# Designing a Helical Binder for a YHS Domain-Containing Protein

The target is a YHS domain-containing protein from Xanthomonadales.

Target sequence: MTHPNLTRWLGLLLLLSTFTAQAVDEVFSTEDGALRGYDVVAYHTEHKPVLGSAAITHPWNGVTWRFANEANRDRFAADPQRYAPQYGGYCAYGTSRGYKVSTQPEAFAIVDGKLYLNYNTEVQKTWNQDQPTFIQQANQVWQTLEDQPYEKEAK

Starting binder: EEEEELEVLLEFAEKLLAFLRRRRRGAGGEEIREALREVAKNNPSYKVRLAIELVKDFLKADEDDEATIEFYIEILAQMFRRARRREEELEQ

A model of the two together, with the target as the first chain:
Amino acid sequence: MTHPNLTRWLGLLLLLSTFTAQAVDEVFSTEDGALRGYDVVAYHTEHKPVLGSAAITHPWNGVTWRFANEANRDRFAADPQRYAPQYGGYCAYGTSRGYKVSTQPEAFAIVDGKLYLNYNTEVQKTWNQDQPTFIQQANQVWQTLEDQPYEKEAK
Amino acid sequence: EEEEELEVLLEFAEKLLAFLRRRRRGAGGEEIREALREVAKNNPSYKVRLAIELVKDFLKADEDDEATIEFYIEILAQMFRRARRREEELEQ
């Protein structure tokens, strides 16, 4: 005879931890959704920041993603990992330093088909000085930083 | 000890964040350095001094560029928020 109370308590604890523990801040988001509401597919196809529409969305990885058109939304829905930013869209340079930091839409780069974002264009310049080193460092750090909370700035 | 040093770092973070948020009212980089010197004089802990030196190095990385300085301030804020969360977890 199994111990149904123990098994049910373990399952309940897991459910409580998933609902009451903490939101996993894996993806950088604002009130406008992932990446400040910018269309993640457009970074790859148009090579510039393009604001998405609140009317054209797809939920993925715990947040809402906005798109400039339905074709981009459908591309993302079919293969989110192809378009999703590295490090959840947090600052690539900040991640290499061990911290989640917000990003700005204009501070981006596509490197080997992968989207990297940075805090601003000046940090982007710093990151550009040695992308391979900072990517290697951030890739290692992200394994443990990924599920750490991100506390938004108080205004 | 480590717990005492963490509390000093949290106090420093709060003072530094308050100071930097008022910086749009005329405060500059020298005021930040003076605040760091004052904290260092009053807190002989090796870890506090090391944290202050790291902040100074970050602020000097591009000290004439306000946008870059703002980034290093945010890194410091995230560092202290992480330390505060770890302290709260130990109290539970």

Every structure and every effect described here was computed, by comparing how a structure prediction model scores the interfaces, and none was measured; whether any of these designs really binds is unknown.

## Helix 4 against Tyr99, Val101 and Glu153

The first mutant carries Ile75→Phe. Ile75 lies on the binder's helix 4, where it packs against the target's Tyr99 and Val101. Binding with Ile75→Phe is predicted to worsen, so the starting design remains the current lead. The model does not place the mutant with confidence, so no new contacts can be read. Phenylalanine is larger than isoleucine, and the extra bulk may be hard to fit here.

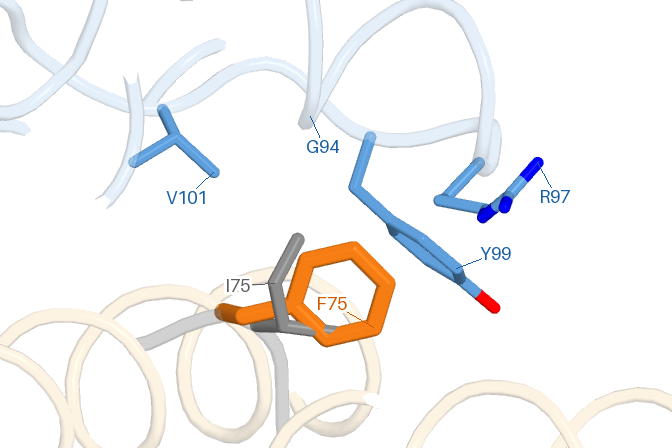
Ile75→Phe in close-up, with the old side chain in gray, the new one in orange and the target's Gly94, Arg97, Tyr99 and Val101 in blue. The close-ups each come from a single predicted structure, whose polar contacts are dashed; the discussion ignores those that don't recur across predictions.

The next mutant combines Arg21→Phe/Gln78→Tyr. Arg21, on helix 1, has no steady contact with the target. Gln78, on helix 4, packs on the target's Tyr99 and Tyr150, and its side chain hydrogen-bonds to the backbone of Glu151. Binding of the target by this binder after Arg21→Phe/Gln78→Tyr is predicted to deteriorate, and the current lead stays in place. Again the placement is too uncertain to show what the new residues touch. Tyrosine lacks glutamine's amide group, which may cost the bond to Glu151, but the two substitutions cannot be judged separately.

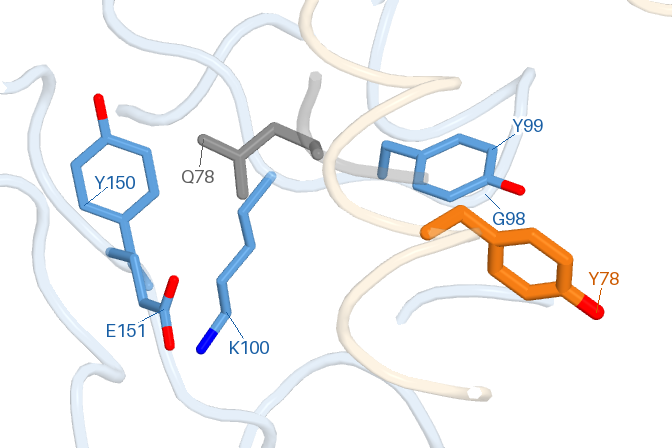
Gln78→Tyr in close-up, the mutant laid onto the earlier design's pose, with the target's Gly98, Tyr99, Lys100, Tyr150 and Glu151.

Glu74→Lys comes next. Glu74 packs on the target's Val101 and Glu153 from helix 4, and its negative charge sits close to that of Glu153. So, the Glu74→Lys mutant versus the current lead: it is predicted to bind more weakly, and it is set aside. The model offers no reliable view of Lys74. On charge alone, lysine should suit Glu153 better than glutamate does, so simple electrostatics does not explain this result.

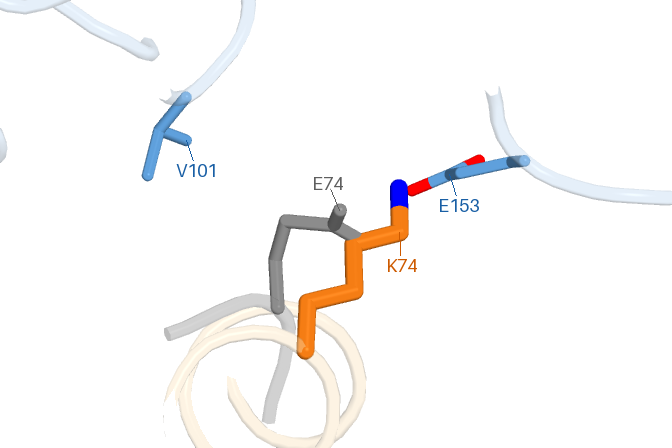
Glu74→Lys in close-up, the mutant laid onto the earlier design's pose, with the target's Val101 and Glu153.

## The loop and helix 4, from Glu122 to Glu151

The following mutant has Asp62→Leu, in the loop before helix 4. Asp62 has no steady contact with the target. This mutant is predicted to be an equivalent binder, and the substitution is not carried forward. Leu62 makes no steady contact either, though the whole pose shifts. Leu54 now packs on the target's Arg97, Asp57 hydrogen-bonds to Tyr93, and the Gln78 side chain bonds to the backbone of Lys100 instead of Glu151. In exchange, Glu74 loses Val101 and Gln78 loses Tyr150. These gains and losses may roughly cancel.

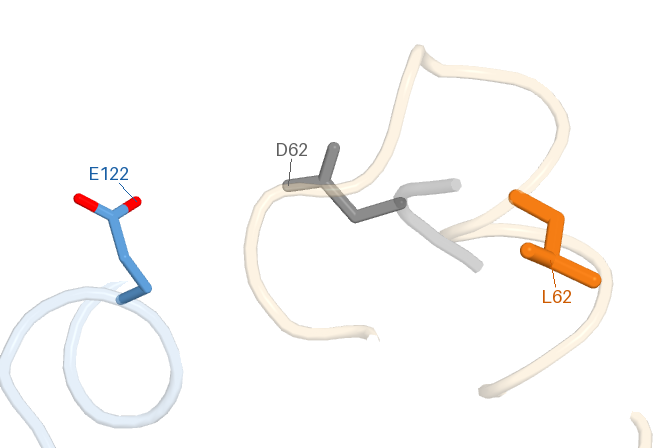
Asp62→Leu in close-up, with the target's Glu122.

Three helix 4 positions change together in Ala67→Ser/Phe71→Trp/Gln78→Gly. Ala67 makes a backbone hydrogen bond to the target's Asn120 and packs on Glu122. Phe71 packs on Tyr93, Gly94, Val101, Tyr119 and Val123. Gln78 holds Tyr99, Tyr150 and the backbone of Glu151. Scored as a set, these substitutions give a large predicted loss, and the current lead is unchanged. No trustworthy pose emerges. Glycine has no side chain with which to replace glutamine's contacts, which probably hurts, but the share owed to each substitution is unknown.

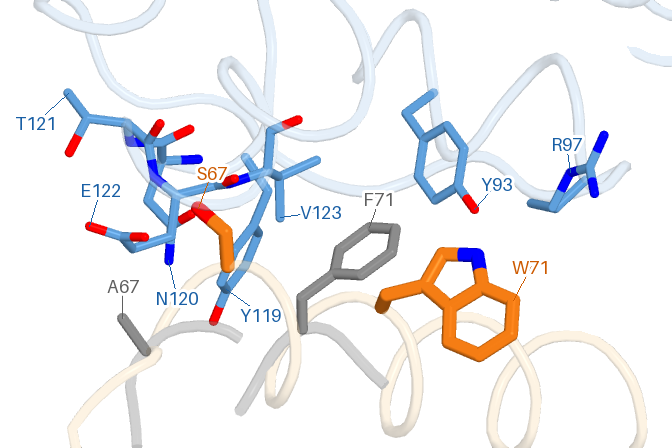
Phe71→Trp and Ala67→Ser in close-up, the mutant laid onto the earlier design's pose, with the target's Tyr93, Arg97, Tyr119, Asn120, Thr121, Glu122 and Val123.

Asp65→Glu tests the loop beside the target's Glu122, where Asp65 places one negative charge near another. Binding with Asp65→Glu is predicted to hold, without displacing the current lead. Glu65 has no steady contact, but the neighboring Asp64 moves in to pack on Glu122, bringing its own like charge. Glu70 gains a hydrogen bond to Tyr119, while Glu74 and Ile75 lose Val101. The substitution keeps the charge and adds only a little length, which fits the small effect.

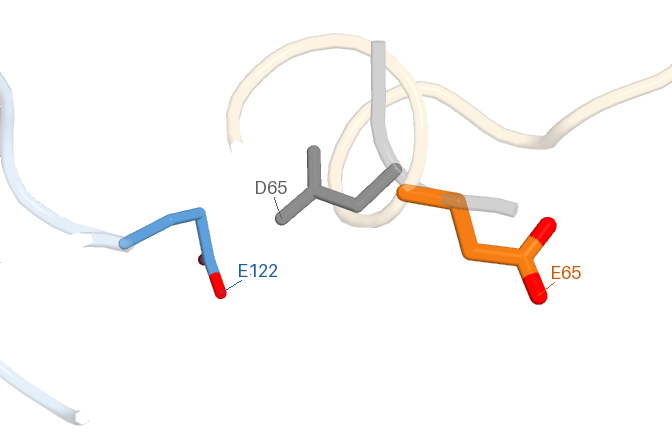
Asp65→Glu in close-up, with the target's Glu122.

The next mutant pairs Asp62→Arg/Arg81→Lys. Asp62 still touches nothing on the target. Arg81, on helix 4, packs on the target's Glu151, and its side chain hydrogen-bonds to that residue's backbone. Binding of the target by this binder after Asp62→Arg/Arg81→Lys is predicted to remain comparable, and neither substitution is kept. Arg62 finds no steady contact; Lys81 loses the hydrogen bond but still packs on Glu151. Lysine also keeps a positive charge beside that acidic residue, which may be why little changes.

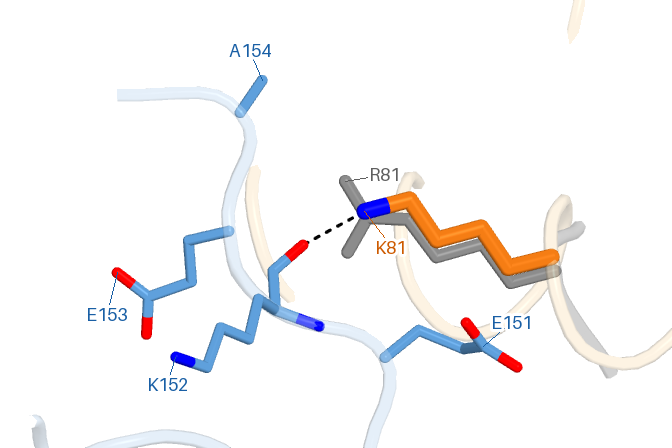
Arg81→Lys in close-up, with the target's Glu151, Lys152, Glu153 and Ala154.

## Helix 2, the loop and the start of helix 4

Ile32→Leu lies on helix 2, where Ile32 has no steady contact with the target. So, the Ile32→Leu mutant versus the current lead: it is predicted to bind more tightly, and it becomes the new lead. Leu32 does not touch the target either. Elsewhere, the Arg21 side chain gains a hydrogen bond to the backbone of Ala154 and Glu70 gains one to Tyr119, while Ile75 loses Val101 and Gln78 loses Tyr150. Any benefit must be indirect, and the contacts do not show how it arises.

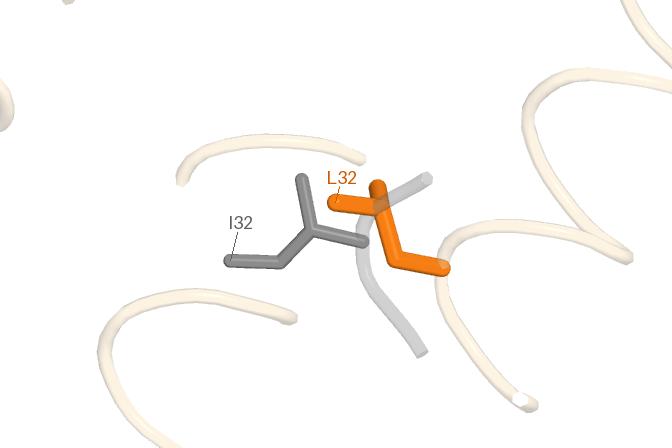
Ile32→Leu in close-up, the old binder laid onto the new pose, with no target residue close enough to be drawn.

On this lead, Asp64→Ser is tried in the loop. Asp64 packs on the target's Glu122 despite their matching charges. The Asp64→Ser mutant is predicted to be an impaired binder, so Asp64 stays. Ser64 has no steady contact, the pose shifts, and the hydrogen bonds from Arg21 to Ala154 and from Glu70 to Tyr119 disappear. Relief of charge repulsion evidently does not decide the outcome; the lost contacts probably matter more.

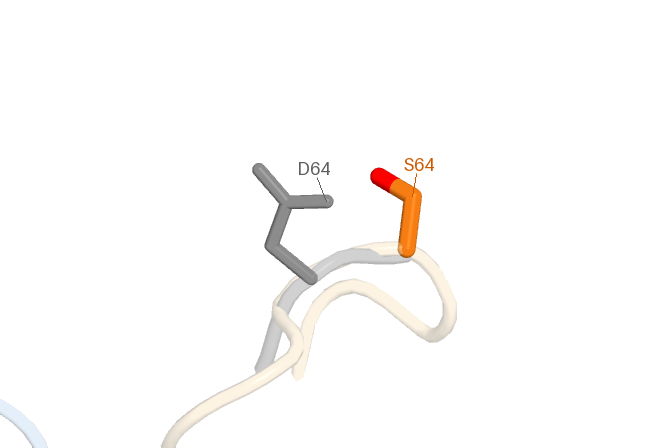
Asp64→Ser in close-up, the old binder laid onto the new pose, with no target residue close enough to be drawn.

The next mutant joins three helix 4 substitutions, Ala67→Glu/Thr68→Leu/Leu76→Phe. Ala67 bonds through its backbone to the target's Asn120 and packs on Glu122, Thr68 only grazes Glu122, and Leu76 has no steady contact. Scored together, they give a predicted gain, and all three are carried forward. Glu67 keeps both of the old contacts, although its charge matches that of Glu122. Leu68 now packs on Glu122 and Val123; Phe76 still touches nothing.

The pose also shifts. Helix 3 gains contacts, with Tyr46 on Val141, Leu54 on Arg97 and Asp57 hydrogen-bonded to Tyr93, while Arg21 loses Ala154 and Glu70 loses Tyr119. Leucine's greasy side chain plausibly suits Val123, but the gain belongs to the set.

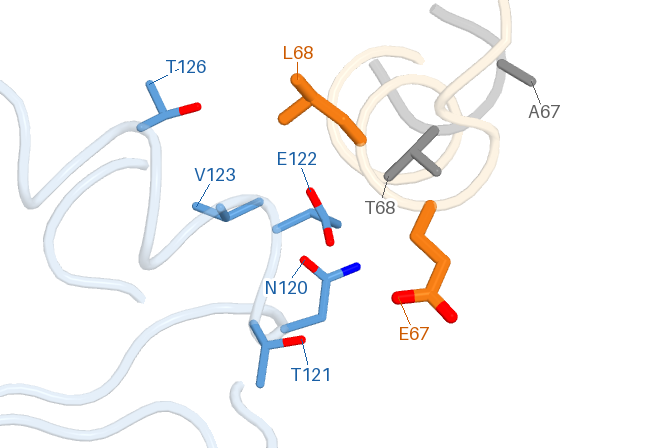
Ala67→Glu and Thr68→Leu in close-up, the old binder laid onto the new pose, with the target's Asn120, Thr121, Glu122, Val123 and Thr126.

Arg37→Glu/Lys41→Glu reverses two charges on helix 2, at positions with no steady contact with the target. Binding with Arg37→Glu/Lys41→Glu is predicted to worsen, and the lead keeps Arg37 and Lys41. Neither glutamate reaches the target. The helix 3 contacts to Val141, Arg97 and Tyr93 vanish, while Asp64 packs on Glu122 and Phe71 on Gly94. The reversed charges may act at a distance, though the contacts cannot prove it.

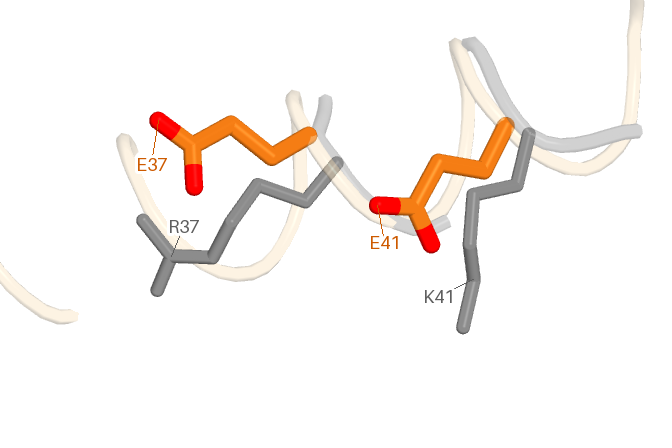
Arg37→Glu and Lys41→Glu in close-up, the old binder laid onto the new pose, with no target residue close enough to be drawn.

## Helices 3 and 4 around Arg97 and Tyr99

Arg82→Ala shortens a long helix 4 side chain that hydrogen-bonds to the backbone of the target's Gly98 and packs on Tyr99. Binding of the target by this binder after Arg82→Ala is predicted to improve, and Ala82 joins the current lead. Ala82 gives up the hydrogen bond but still packs on Tyr99. Gln78 regains Tyr150, while Asp57 no longer packs on Tyr93, nor Leu68 on Glu122. A small, nonpolar residue seems sufficient beside this tyrosine.

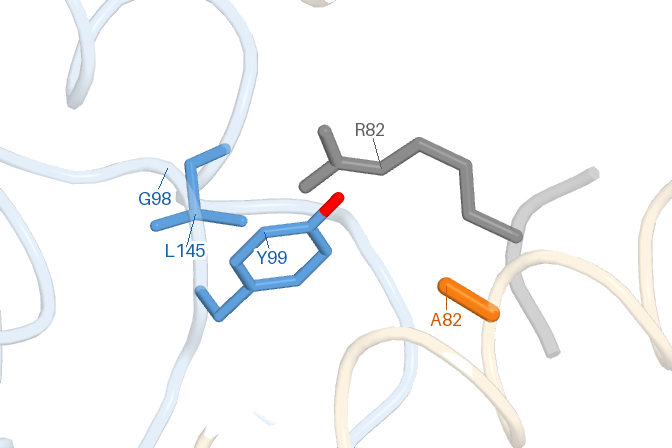
Arg82→Ala in close-up, with the target's Gly98, Tyr99 and Leu145.

Leu54→Ala trims a helix 3 side chain that packs on the target's Arg97. So, the Leu54→Ala mutant versus the current lead: it is predicted to bind far more weakly, and Leu54 is retained. Ala54 has no steady contact, and the pose shifts. Ile75 loses Gly94 and Val101, and Gln78 trades Tyr150 for packing on Glu151; Phe71 gains Cys91. Alanine offers much less nonpolar surface than leucine, a likely part of the cost.

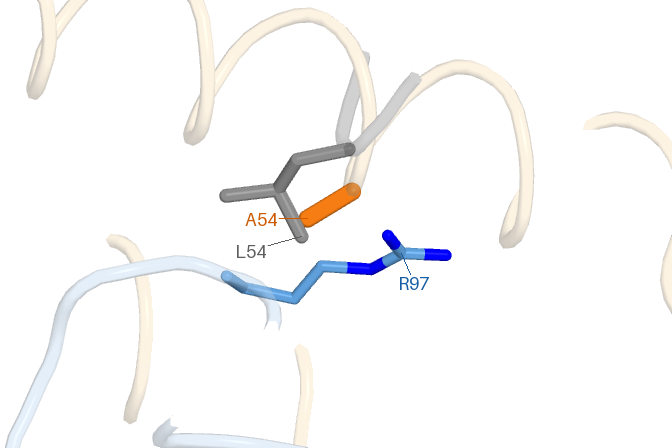
Leu54→Ala in close-up, with the target's Arg97.

Its neighbor is changed by Glu53→Asp. Glu53 also packs on the target's Arg97. The Glu53→Asp mutant is predicted to be an equivalent binder, and the lead keeps glutamate. The shorter Asp53 makes only slight contact with Arg97. It preserves the negative charge near this basic residue, which may explain the tolerance.

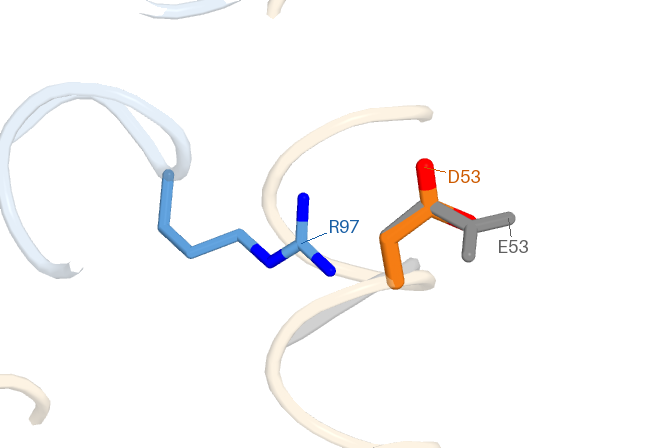
Glu53→Asp in close-up, with the target's Arg97.

## Helix 1, and the Gly94 to Val101 side

Glu5→Asp/Arg86→Glu alters helix 1 and the far part of helix 4, at two positions without steady target contacts. Scored as a pair, they give a predicted gain, and both enter the current lead. Neither new residue touches the target. The one recorded change is that Leu68 packs on Glu122 again, too little to explain the improvement or divide it between the two.

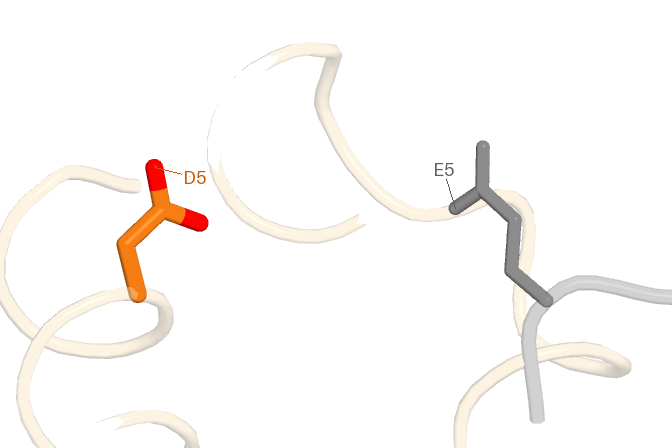
Glu5→Asp in close-up, the old binder laid onto the new pose, with no target residue close enough to be drawn.

Ile75→Phe now returns on the improved background, where Ile75 packs on the target's Gly94, Tyr99 and Val101. Binding with Ile75→Phe is predicted to worsen greatly, and isoleucine stays. This time the pose is readable: Phe75 keeps all three contacts and adds Arg97. Glu74 packs on Val101 and its side chain bonds to the backbone of Ser102, and Phe71 reaches Gly94. Yet Leu68 loses both Glu122 and Val123. The larger ring may be accommodated only at its neighbors' expense.

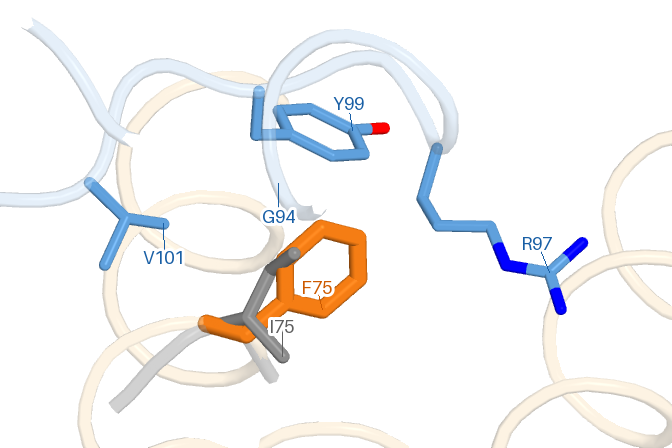
Ile75→Phe in close-up, with the target's Gly94, Arg97, Tyr99 and Val101.

Arg21→Lys/Leu54→Ala revisits helices 1 and 3. Arg21 has no steady contact, and Leu54 packs on the target's Arg97. Binding of the target by this binder after Arg21→Lys/Leu54→Ala is predicted to deteriorate greatly, leaving the lead unchanged. Lys21 touches nothing, but Ala54 still packs on Arg97. Phe71 gains Cys91 and Gly94, and Gln78 gains Tyr99; Leu68 loses Glu122 and Val123, and Ile75 loses Gly94. Alanine's smaller nonpolar surface remains a reasonable suspect even where contact survives.

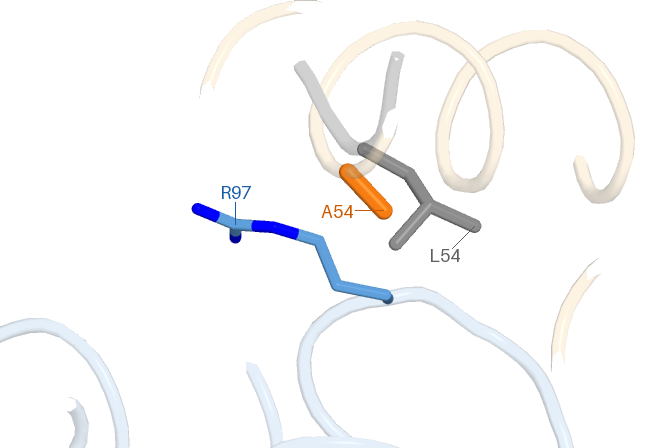
Leu54→Ala in close-up, with the target's Arg97.

Ile75→Phe/Ala77→Ser/Arg81→Ala changes three helix 4 positions. Ile75 packs on the target's Gly94, Tyr99 and Val101, Arg81 packs on Glu151, and Ala77 has no steady contact. So, this mutant versus the current lead: it is predicted to bind far more weakly, and none of the three is adopted. Phe75 again adds Arg97, Ser77 packs on Ala154, and Ala81 still packs on Glu151. Glu74 gains Val101 and the backbone of Ser102, and Phe71 gains Gly94, while Asp65 no longer packs on Glu122. Excess bulk at position 75 is again a plausible contributor, but the set does not isolate it.

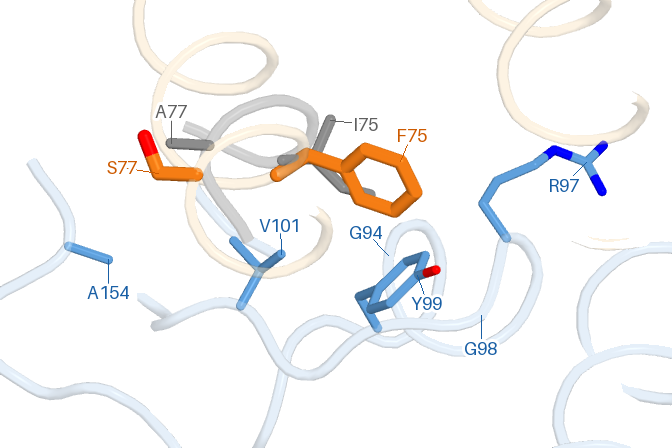
Ile75→Phe and Ala77→Ser in close-up, with the target's Gly94, Arg97, Gly98, Tyr99, Val101 and Ala154.

## What this target wants from a binder

The best design overall is the lead carrying Glu5→Asp, Ile32→Leu, Ala67→Glu, Thr68→Leu, Leu76→Phe, Arg82→Ala and Arg86→Glu. It is predicted to bind far better than the starting design.

Final binder: EEEEDLEVLLEFAEKLLAFLRRRRRGAGGEELREALREVAKNNPSYKVRLAIELVKDFLKADEDDEELIEFYIEIFAQMFRAARREEEELEQ

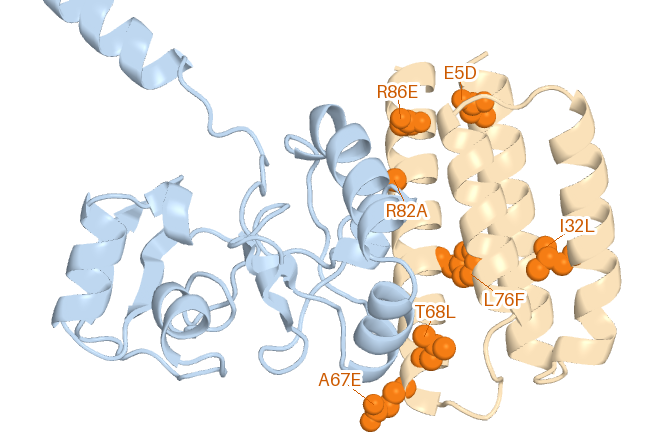
The whole final complex, with the target in pale blue, the binder in pale orange and the side chains that differ from the start as orange spheres.

The predictions favor a helix 4 with a nonpolar face. Phe71 packs among the target's Tyr93, Val101, Tyr119 and Val123, and Leu68 covers Val123 and Glu122. Position 75 wants isoleucine rather than phenylalanine: the exchange loses alone on two backgrounds. Beside Tyr99, the small Ala82 is favored over arginine.

Further along, Gln78 reaches Tyr150 and the backbone of Glu151. Both mutants that replace it do worse, though always with other changes. Near Glu151, basic residues are a sensible match: Arg85 forms a salt bridge, and lysine appears tolerated at position 81.

Helix 3 serves Arg97. Leu54 should stay large and nonpolar, since both mutants with alanine there are predicted to be far weaker. Acidic neighbors suit this arginine: Asp57 forms a salt bridge with it, and position 53 accepts either glutamate or aspartate.

The predictions advise against reading charge too simply. Glu74 and Asp64 sit near acidic target residues, yet replacing either is unfavorable. Residues that never touch the target also count: Ile32→Leu helps, while reversing Arg37 and Lys41 together hurts, for reasons the contacts leave open.